# Fitting a minibinder to a DUF4916 domain-containing protein

How does a small helical protein cover a surface that mixes oily side chains with charges? This site on a DUF4916 domain-containing protein presents proline, phenylalanine, valine and leucine among acidic groups and arginines. Burying nonpolar surface generally pays, while stripping water from a charge costs energy unless a partner compensates.

The target sequence: MSLLPAPLYEQIEKSIPIACVDFVPLRRTSTIEVGLIERESPFGVVWCHLGGRILRGETVAQALRRHAVDTLDVELDLPADPQPDYVYQWFPPAVAPNDGTPHGDDPRKQAIGLSFIVEMVGEPRPRNEALGFDYFALDSLPQPLWPGTEYLVRTMLERRRGASADATGR

The starting 65-residue binder: VSDANLTPLQLYNKAQKAELREELGREPTIEEMRALAKAINARAGTDPEYQAAKAEVDREYGRRR

Here is the predicted structure of the unmutated complex.
């Protein structure tokens, strides 16, 4: 897959929603921890979930694996047909909803994020957009965060816990 | 692709990176960039130029949180 020329991609980003995968790795120690990257952003240098656009010709699993390799040089332990834990929406200010719909901020594009909690295989080596990587307990998330990342992380974990409790309680 | 599409915080960070590059005489390593990022964030409460850039970004984007 090759990237589009930047001027064309910029026009596309301003014209239609972009399909993305978004994800955070999970680690369990004495508590549940989520992995985040430190990166340059429209909001300064922030902590953020991983992810990015799906390229034409990629499956969801292929996009997840490509972003994991490109950002941290790690593999992911995924099922063959991974399904998102949450579908989260991202908007530039001009088109953001005013009706209470949960969403994140992205001044560059409107995005539909297929969002996943994942398991990494290998030791993370930050590269490309990632200046750093660390795990954080949910009660000690770092600042500043990309606007929307905290809601995304907490919502995915809540939905996964609800799904797990449902299966267990049967 | 151009600076015209960068936010004020992106422009601030770009200027800080350019100063570091000039001081080093080379491109910074990823470790040096991480250290710069931490230094920028640590002075957020005291640097008026940073505060002005952040206020502009917050006014335009942050009010929708």
């Amino acid at each position: 897959m090759s990237l589009l020329p930047a001027p064309l991609y910029e026009q596309i980003e301003k014209s239609i929603p972009i399909a993305c995968v978004d994800f955070v790795p999970l680690r369990r120690t004495s508590t549940i921890e989520v992995g985040l990257i430190e990166r340059e952003s429209p909001f300064g240098v922030v902590w953020c979930h991983l992810g990015g656009r799906i390229l034409r010709g990629e499956t969801v699993a292929q996009a997840l694996r490509r972003h994991a390799v490109d950002t941290l040089d790690v593999e992911l332990d995924l099922p063959a047909d991974p399904q998102p834990d949450y579908v989260y929406q991202w908007f530039p200010p001009a088109v953001a909803p005013n009706d209470g719909t949960p969403h994140g901020d992205d001044p560059r594009k409107q995005a539909i994020g297929l969002s996943f909690i994942v398991e990494m295989v290998g030791e993370p080596r930050p590269r490309n957009e990632a200046l750093g990587f660390d795990y954080f307990a949910l009660d000690s998330l770092p600042q500043p965060l990309w606007p929307g990342t905290e809601y995304l992380v907490r919502t995915m974990l809540e939905r996964r816990r609800g799904a797990s409790a449902d299966a267990t309680g049967r | 692709v151009s600076d015209a599409n960068l936010t004020p915080l992106q422009l601030y960070n770009k200027a800080q990176k350019a100063e570091l590059r000039e001081e080093l005489g080379r491109e910074p390593t990823i470790e040096e960039m991480r250290a710069l990022a931490k230094a920028i964030n640590a002075r957020a409460g005291t640097d008026p130029e940073y505060q002005a850039a952040k206020a502009e970004v917050d006014r335009e984007y942050g009010r929708r949180r």

All structures and binding effects here are predicted by computation, not measured. Each round mutates the reference, meaning the best binder so far.

## 1. T7I+R65F

Binder loop residue T7 rests on target P42 and hydrogen-bonds to its backbone, while R65 has no steady partner. Where is T7I+R65F predicted to land relative to the reference?

Below it, with no reliable binding pose. Losing the threonine hydroxyl may matter, but either mutation could be responsible.

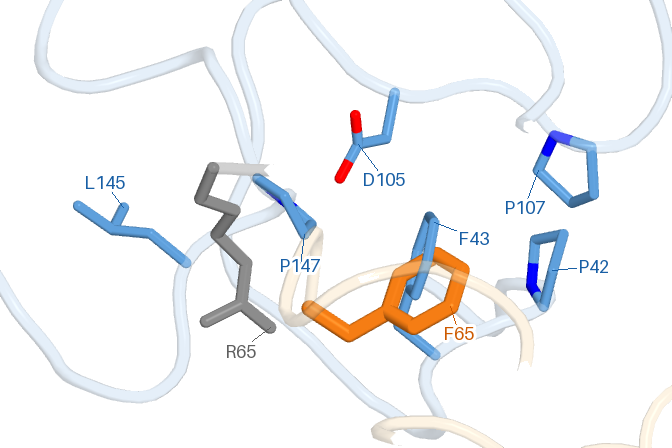
R65F is overlaid on the reference pose near target F43 and P107, with the old side chain gray, the new one orange and target residues blue. In every panel, a dashed line is a polar contact in that particular model; only those that persist from model to model count as bonds in the text.

## 2. Q10E

Q10, in binder helix 1, lies against target S41 and P42. Is predicted binding weaker or stronger with Q10E?

Stronger, and Q10E joins the reference. Glutamate keeps these contacts with nearly the same shape, and its charge probably suits nearby target R108.

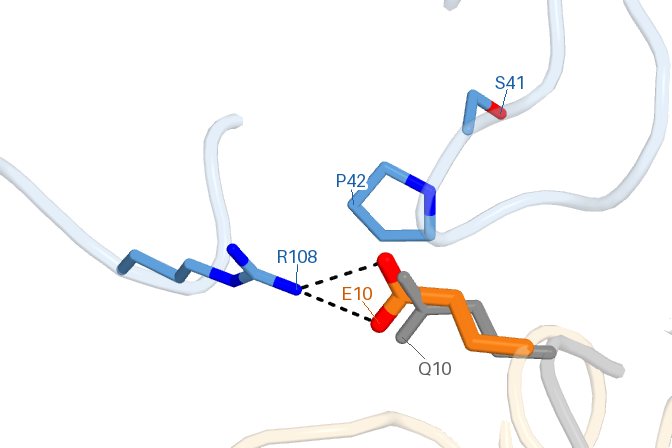
Q10E appears with target S41, P42 and R108.

## 3. E10D+A37V

Binder E10 touches target S41 and P42, and A37 in helix 2 meets target V45. Say we introduce E10D+A37V: should we expect gain, loss or no real change?

A large predicted loss, leaving no dependable pose. Aspartate may be too short, valine too bulky, or both.

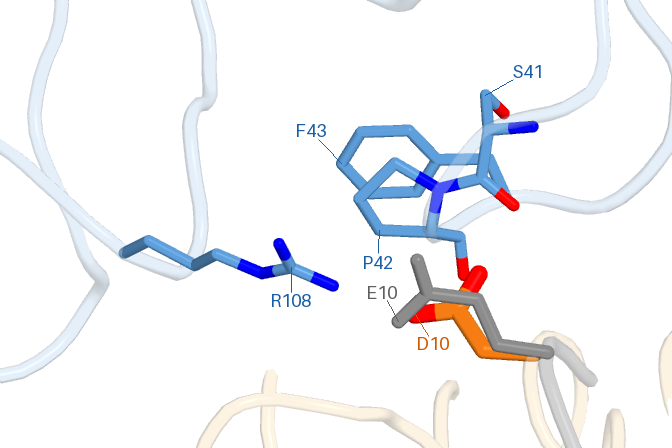
E10D is overlaid on the reference pose beside target S41, P42 and R108.

## 4. P8A

Binder P8, early in helix 1, makes no lasting target contact. Is P8A likely to harm binding?

Yes, it is predicted to be harmful, and the pose becomes uncertain. Contacts do not explain this, though proline may help define the helix's start.

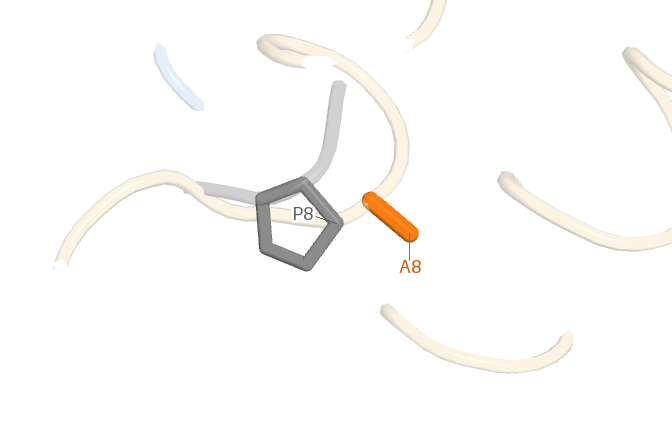
P8A is shown with no target residue close enough to draw.

## 5. D58E

Binder D58, in helix 3, also lacks a steady partner. What is D58E likely to do to binding?

Likely nothing, and the reference stands. The longer acid still does not engage the target.

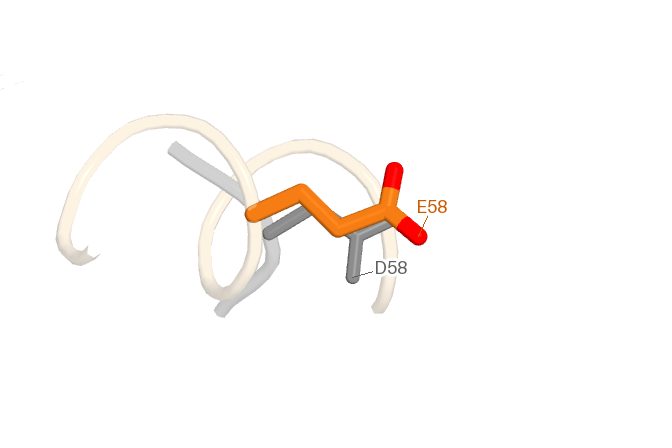
D58E appears with no target residue nearby.

## 6. V57R+Y61W

In binder helix 3, V57 and Y61 both touch target F43, and Y61 also meets target P93 and P107. Where should V57R+Y61W land against the reference?

Far below it in the prediction, without a credible pose. Charge, a larger ring, or both may disrupt this nonpolar packing.

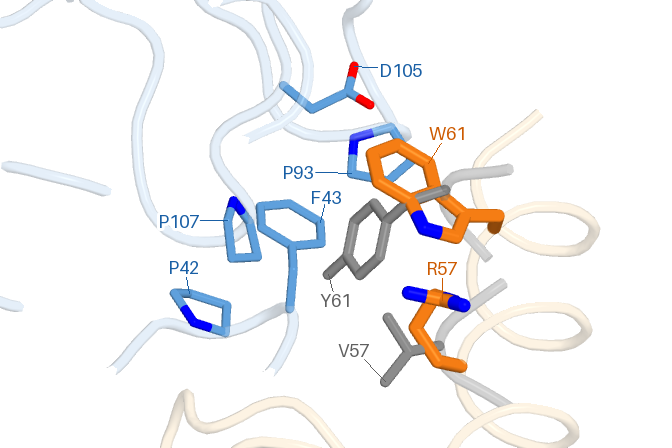
V57R+Y61W is overlaid on the reference pose near target F43, P93 and P107.

## 7. N13I+E60Q

Binder N13, in helix 1, grazes target G44 and V45, while E60, in helix 3, rests on target P93. Weaker or stronger: the modelled binding with N13I+E60Q?

Stronger, and both mutations carry forward. I13 packs against target E40, G44 and V45, Q60 only brushes P93, and binder N5 gains a backbone hydrogen bond to target R108. Better nonpolar packing is a plausible cause, although neither mutation is isolated.

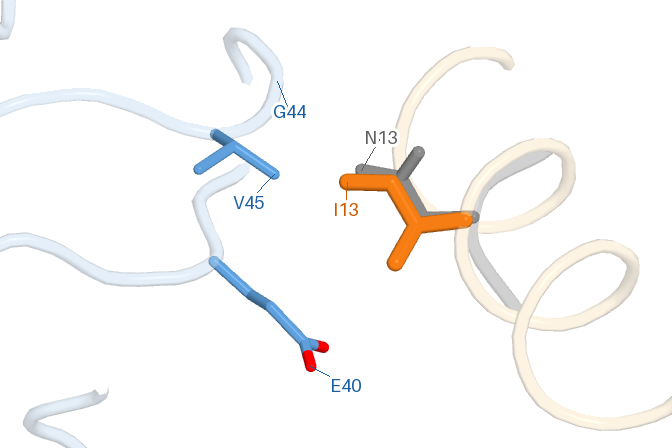
N13I appears with target E40, G44 and V45.

## 8. K17T

Binder K17, in helix 1, lies against target E40 and forms a salt bridge with it. Suppose we introduce K17T: gain, loss or no real change?

No real change is predicted, and K17 stays. Threonine scarcely reaches E40, and binder N5 and E10 lose their links to target R108. These polar contacts may barely repay the water they displace.

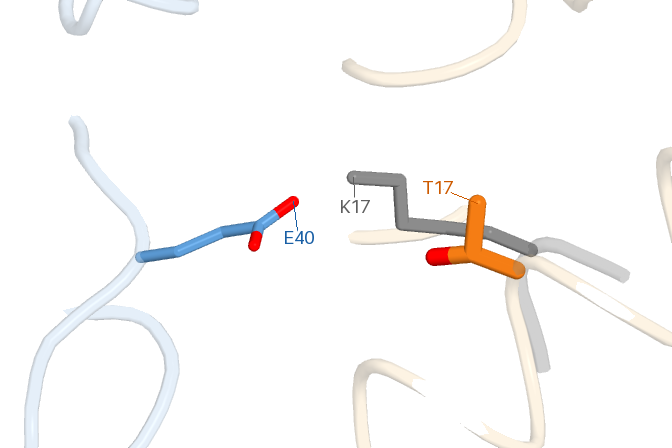
K17T appears beside target E40.

## 9. I13N+Q16H

In binder helix 1, I13 covers target E40, G44 and V45, while Q16 has no steady partner. Is I13N+Q16H likely to hurt binding?

Yes, likely so. N13 merely skims G44 and V45, and H16 finds no partner. Binder N5 loses its bond to target R108, and K17 its packing against target E40. This supports a role for isoleucine without excluding harm from Q16H.

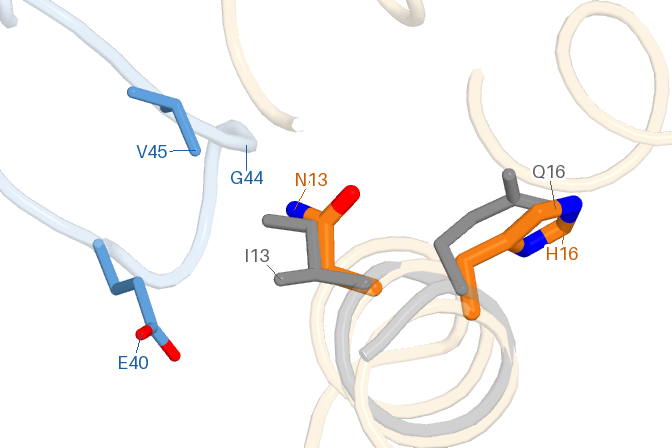
I13N+Q16H appears with target E40, G44 and V45.

## 10. N41L

Binder N41, in helix 2, hydrogen-bonds to the backbone of target V45. What is N41L likely to do to binding?

Likely diminish it. Leucine touches target V45 and P144 but cannot make that bond, and binder N5 loses its link to target R108. Nonpolar contact alone seems a poor substitute for a polar interaction here.

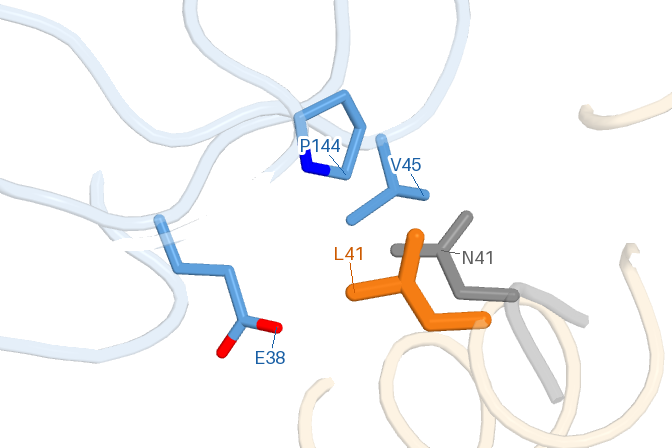
N41L appears with target E38, V45 and P144.

## 11. N41R+D58E

Binder N41 still bonds to target V45, and D58 has no steady contact. Where is N41R+D58E predicted to land relative to the reference?

Above it, and both mutations are kept. R41 packs against V45 and forms a salt bridge with target E38. The pose shifts: binder K14 pairs with target E40, L9 reaches target P42, and T7 meets target R108. Meanwhile T7 loses its hydrogen bond, and binder K17 and A37 lose packing against target E40 and V45, respectively. Since D58E alone is neutral in round 5, arginine probably drives the gain by combining packing with charge pairing.

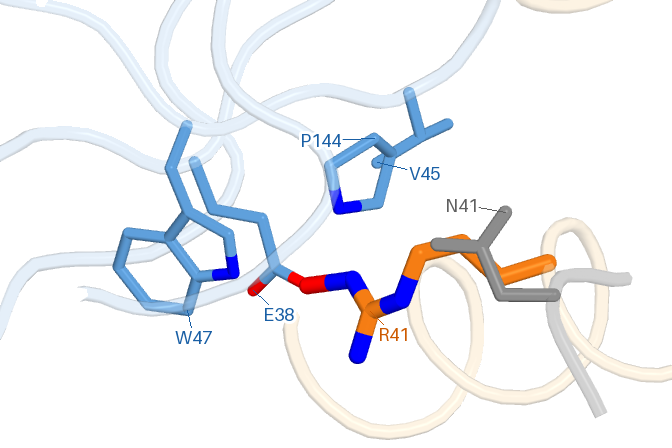
N41R appears with target E38, V45 and W47.

## 12. I13Y

Binder I13 sits against target E40, G44 and V45. Is computed binding weaker or stronger with I13Y?

Much weaker, and no convincing pose emerges. This spot, close to the target backbone, probably lacks room for an aromatic ring.

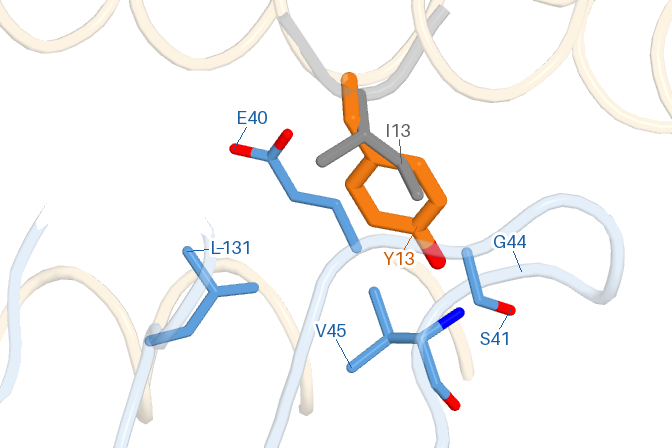
I13Y is overlaid on the reference pose near target E40, G44 and V45.

## 13. T7E+R41N

Binder T7 touches target P42 and R108, while R41 engages target E38 and V45. Say we build T7E+R41N: gain, loss or no real change?

A predicted loss. E7 touches target P42 and P107, and N41 regains its bond to V45. The pose shifts, pairing binder K38 with target E38 but separating binder K14 from target E40, among other changes. Removing arginine plausibly hurts, though T7E may contribute.

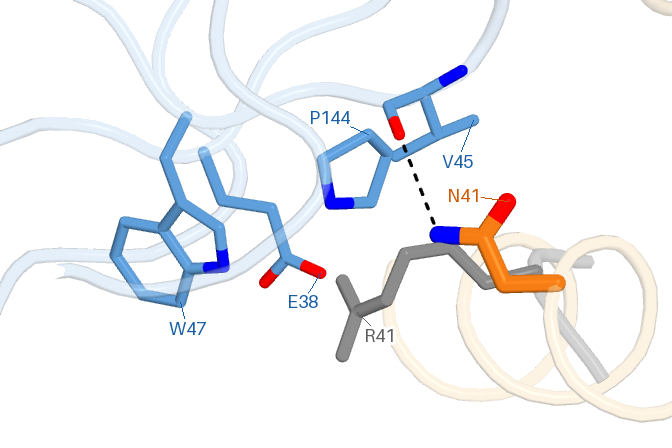
R41N appears with target E38, V45 and W47.

## 14. R34Y

Binder R34, in helix 2, forms a salt bridge with target D134 and hydrogen-bonds to the backbone of target F133. Is R34Y likely to harm binding?

Yes, the predicted harm is large. Tyrosine lies against target W47 and G132 but loses both polar links. This acidic stretch of strand apparently favors a positively charged donor.

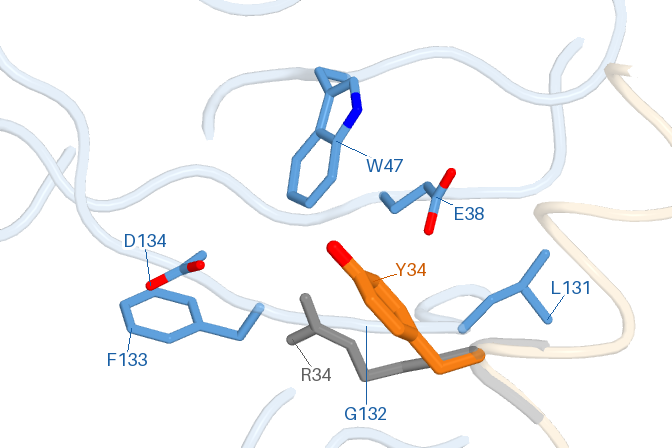
R34Y appears with target W47, G132, F133 and D134.

## 15. L6W+R41K

Binder loop residue L6 has no steady partner, while R41 contacts target E38 and V45. What is L6W+R41K likely to do to binding?

Likely diminish it greatly, leaving the pose unresolved. Lysine keeps the charge but lacks arginine's broad hydrogen-bonding group, and tryptophan may disturb the loop. Their effects cannot be separated.

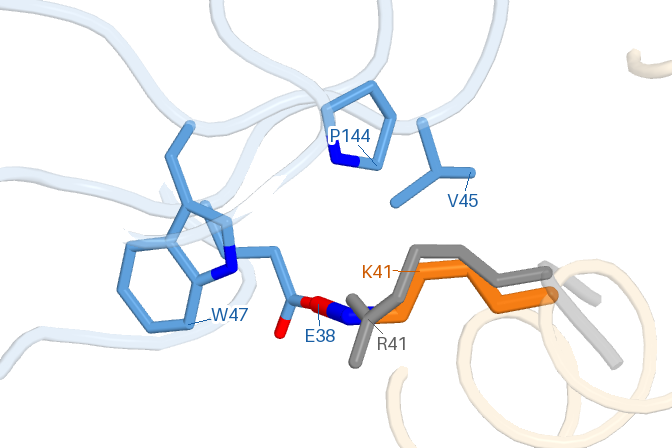
R41K appears with target E38, V45 and W47.

## 16. T7I

Binder T7 rests against target P42 and R108. Where is T7I alone predicted to land relative to the reference?

Far below it, with no trustworthy pose. The hydrogen bond to P42 is already absent from the reference, so its loss cannot explain this. The loop may instead need a small polar residue.

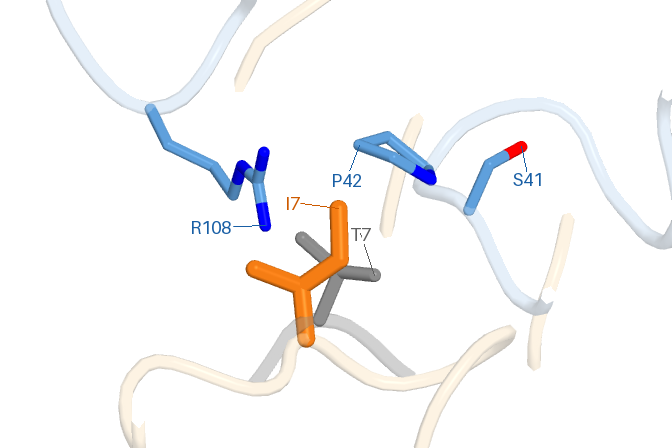
T7I appears with target S41, P42 and R108.

## 17. L9F

Binder L9, in helix 1, nestles against target P42, F43 and G44. Should we expect weaker or stronger binding with L9F?

Much weaker in the model, which cannot place the binder reliably. The rigid ring probably fits this target loop less well than leucine does.

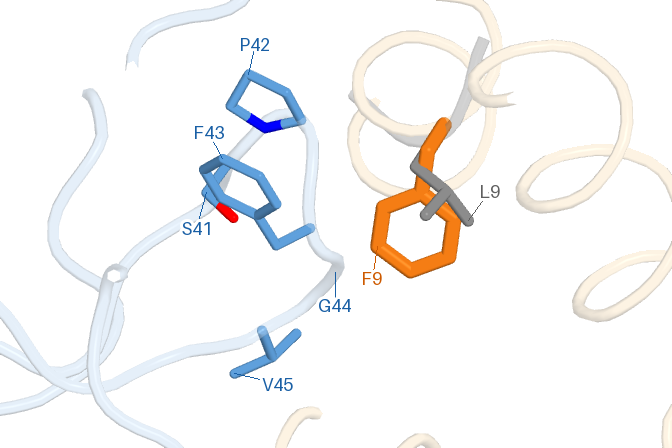
L9F is overlaid on the reference pose beside target P42, F43 and G44.

## What this target wants

The best design comes from round 11 and carries Q10E+N13I+N41R+D58E+E60Q. It is predicted to be far better than the start, with a confidently modelled interface.

Its sequence: VSDANLTPLELYIKAQKAELREELGREPTIEEMRALAKAIRARAGTDPEYQAAKAEVERQYGRRR

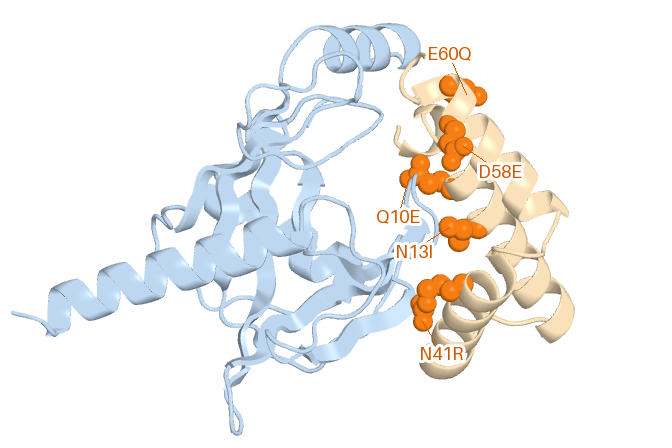
The final complex shows the target in pale blue, the binder in pale orange, and side chains that differ from the start as orange spheres.

The predictions favor aliphatic side chains at binder positions 9 and 13, fitted against the target stretch from E40 to V45. Nearby, they favor small, polar T7, proline at position 8, and E10 facing target R108. In helix 2, they favor arginines at 34 and 41, paired with target D134 and E38, respectively.

Binder K14 and K17 pair with target E40, although K17 appears dispensable. Binder I30, M33, A37, I40 and Y61 supply further packing, with their individual contributions untested.

The predictions disfavor aromatic rings at binder positions 9, 13 and 34, isoleucine at 7, alanine at 8 and leucine at 41. Overall, they reward snug packing bordered by matched charges over added hydrophobic bulk.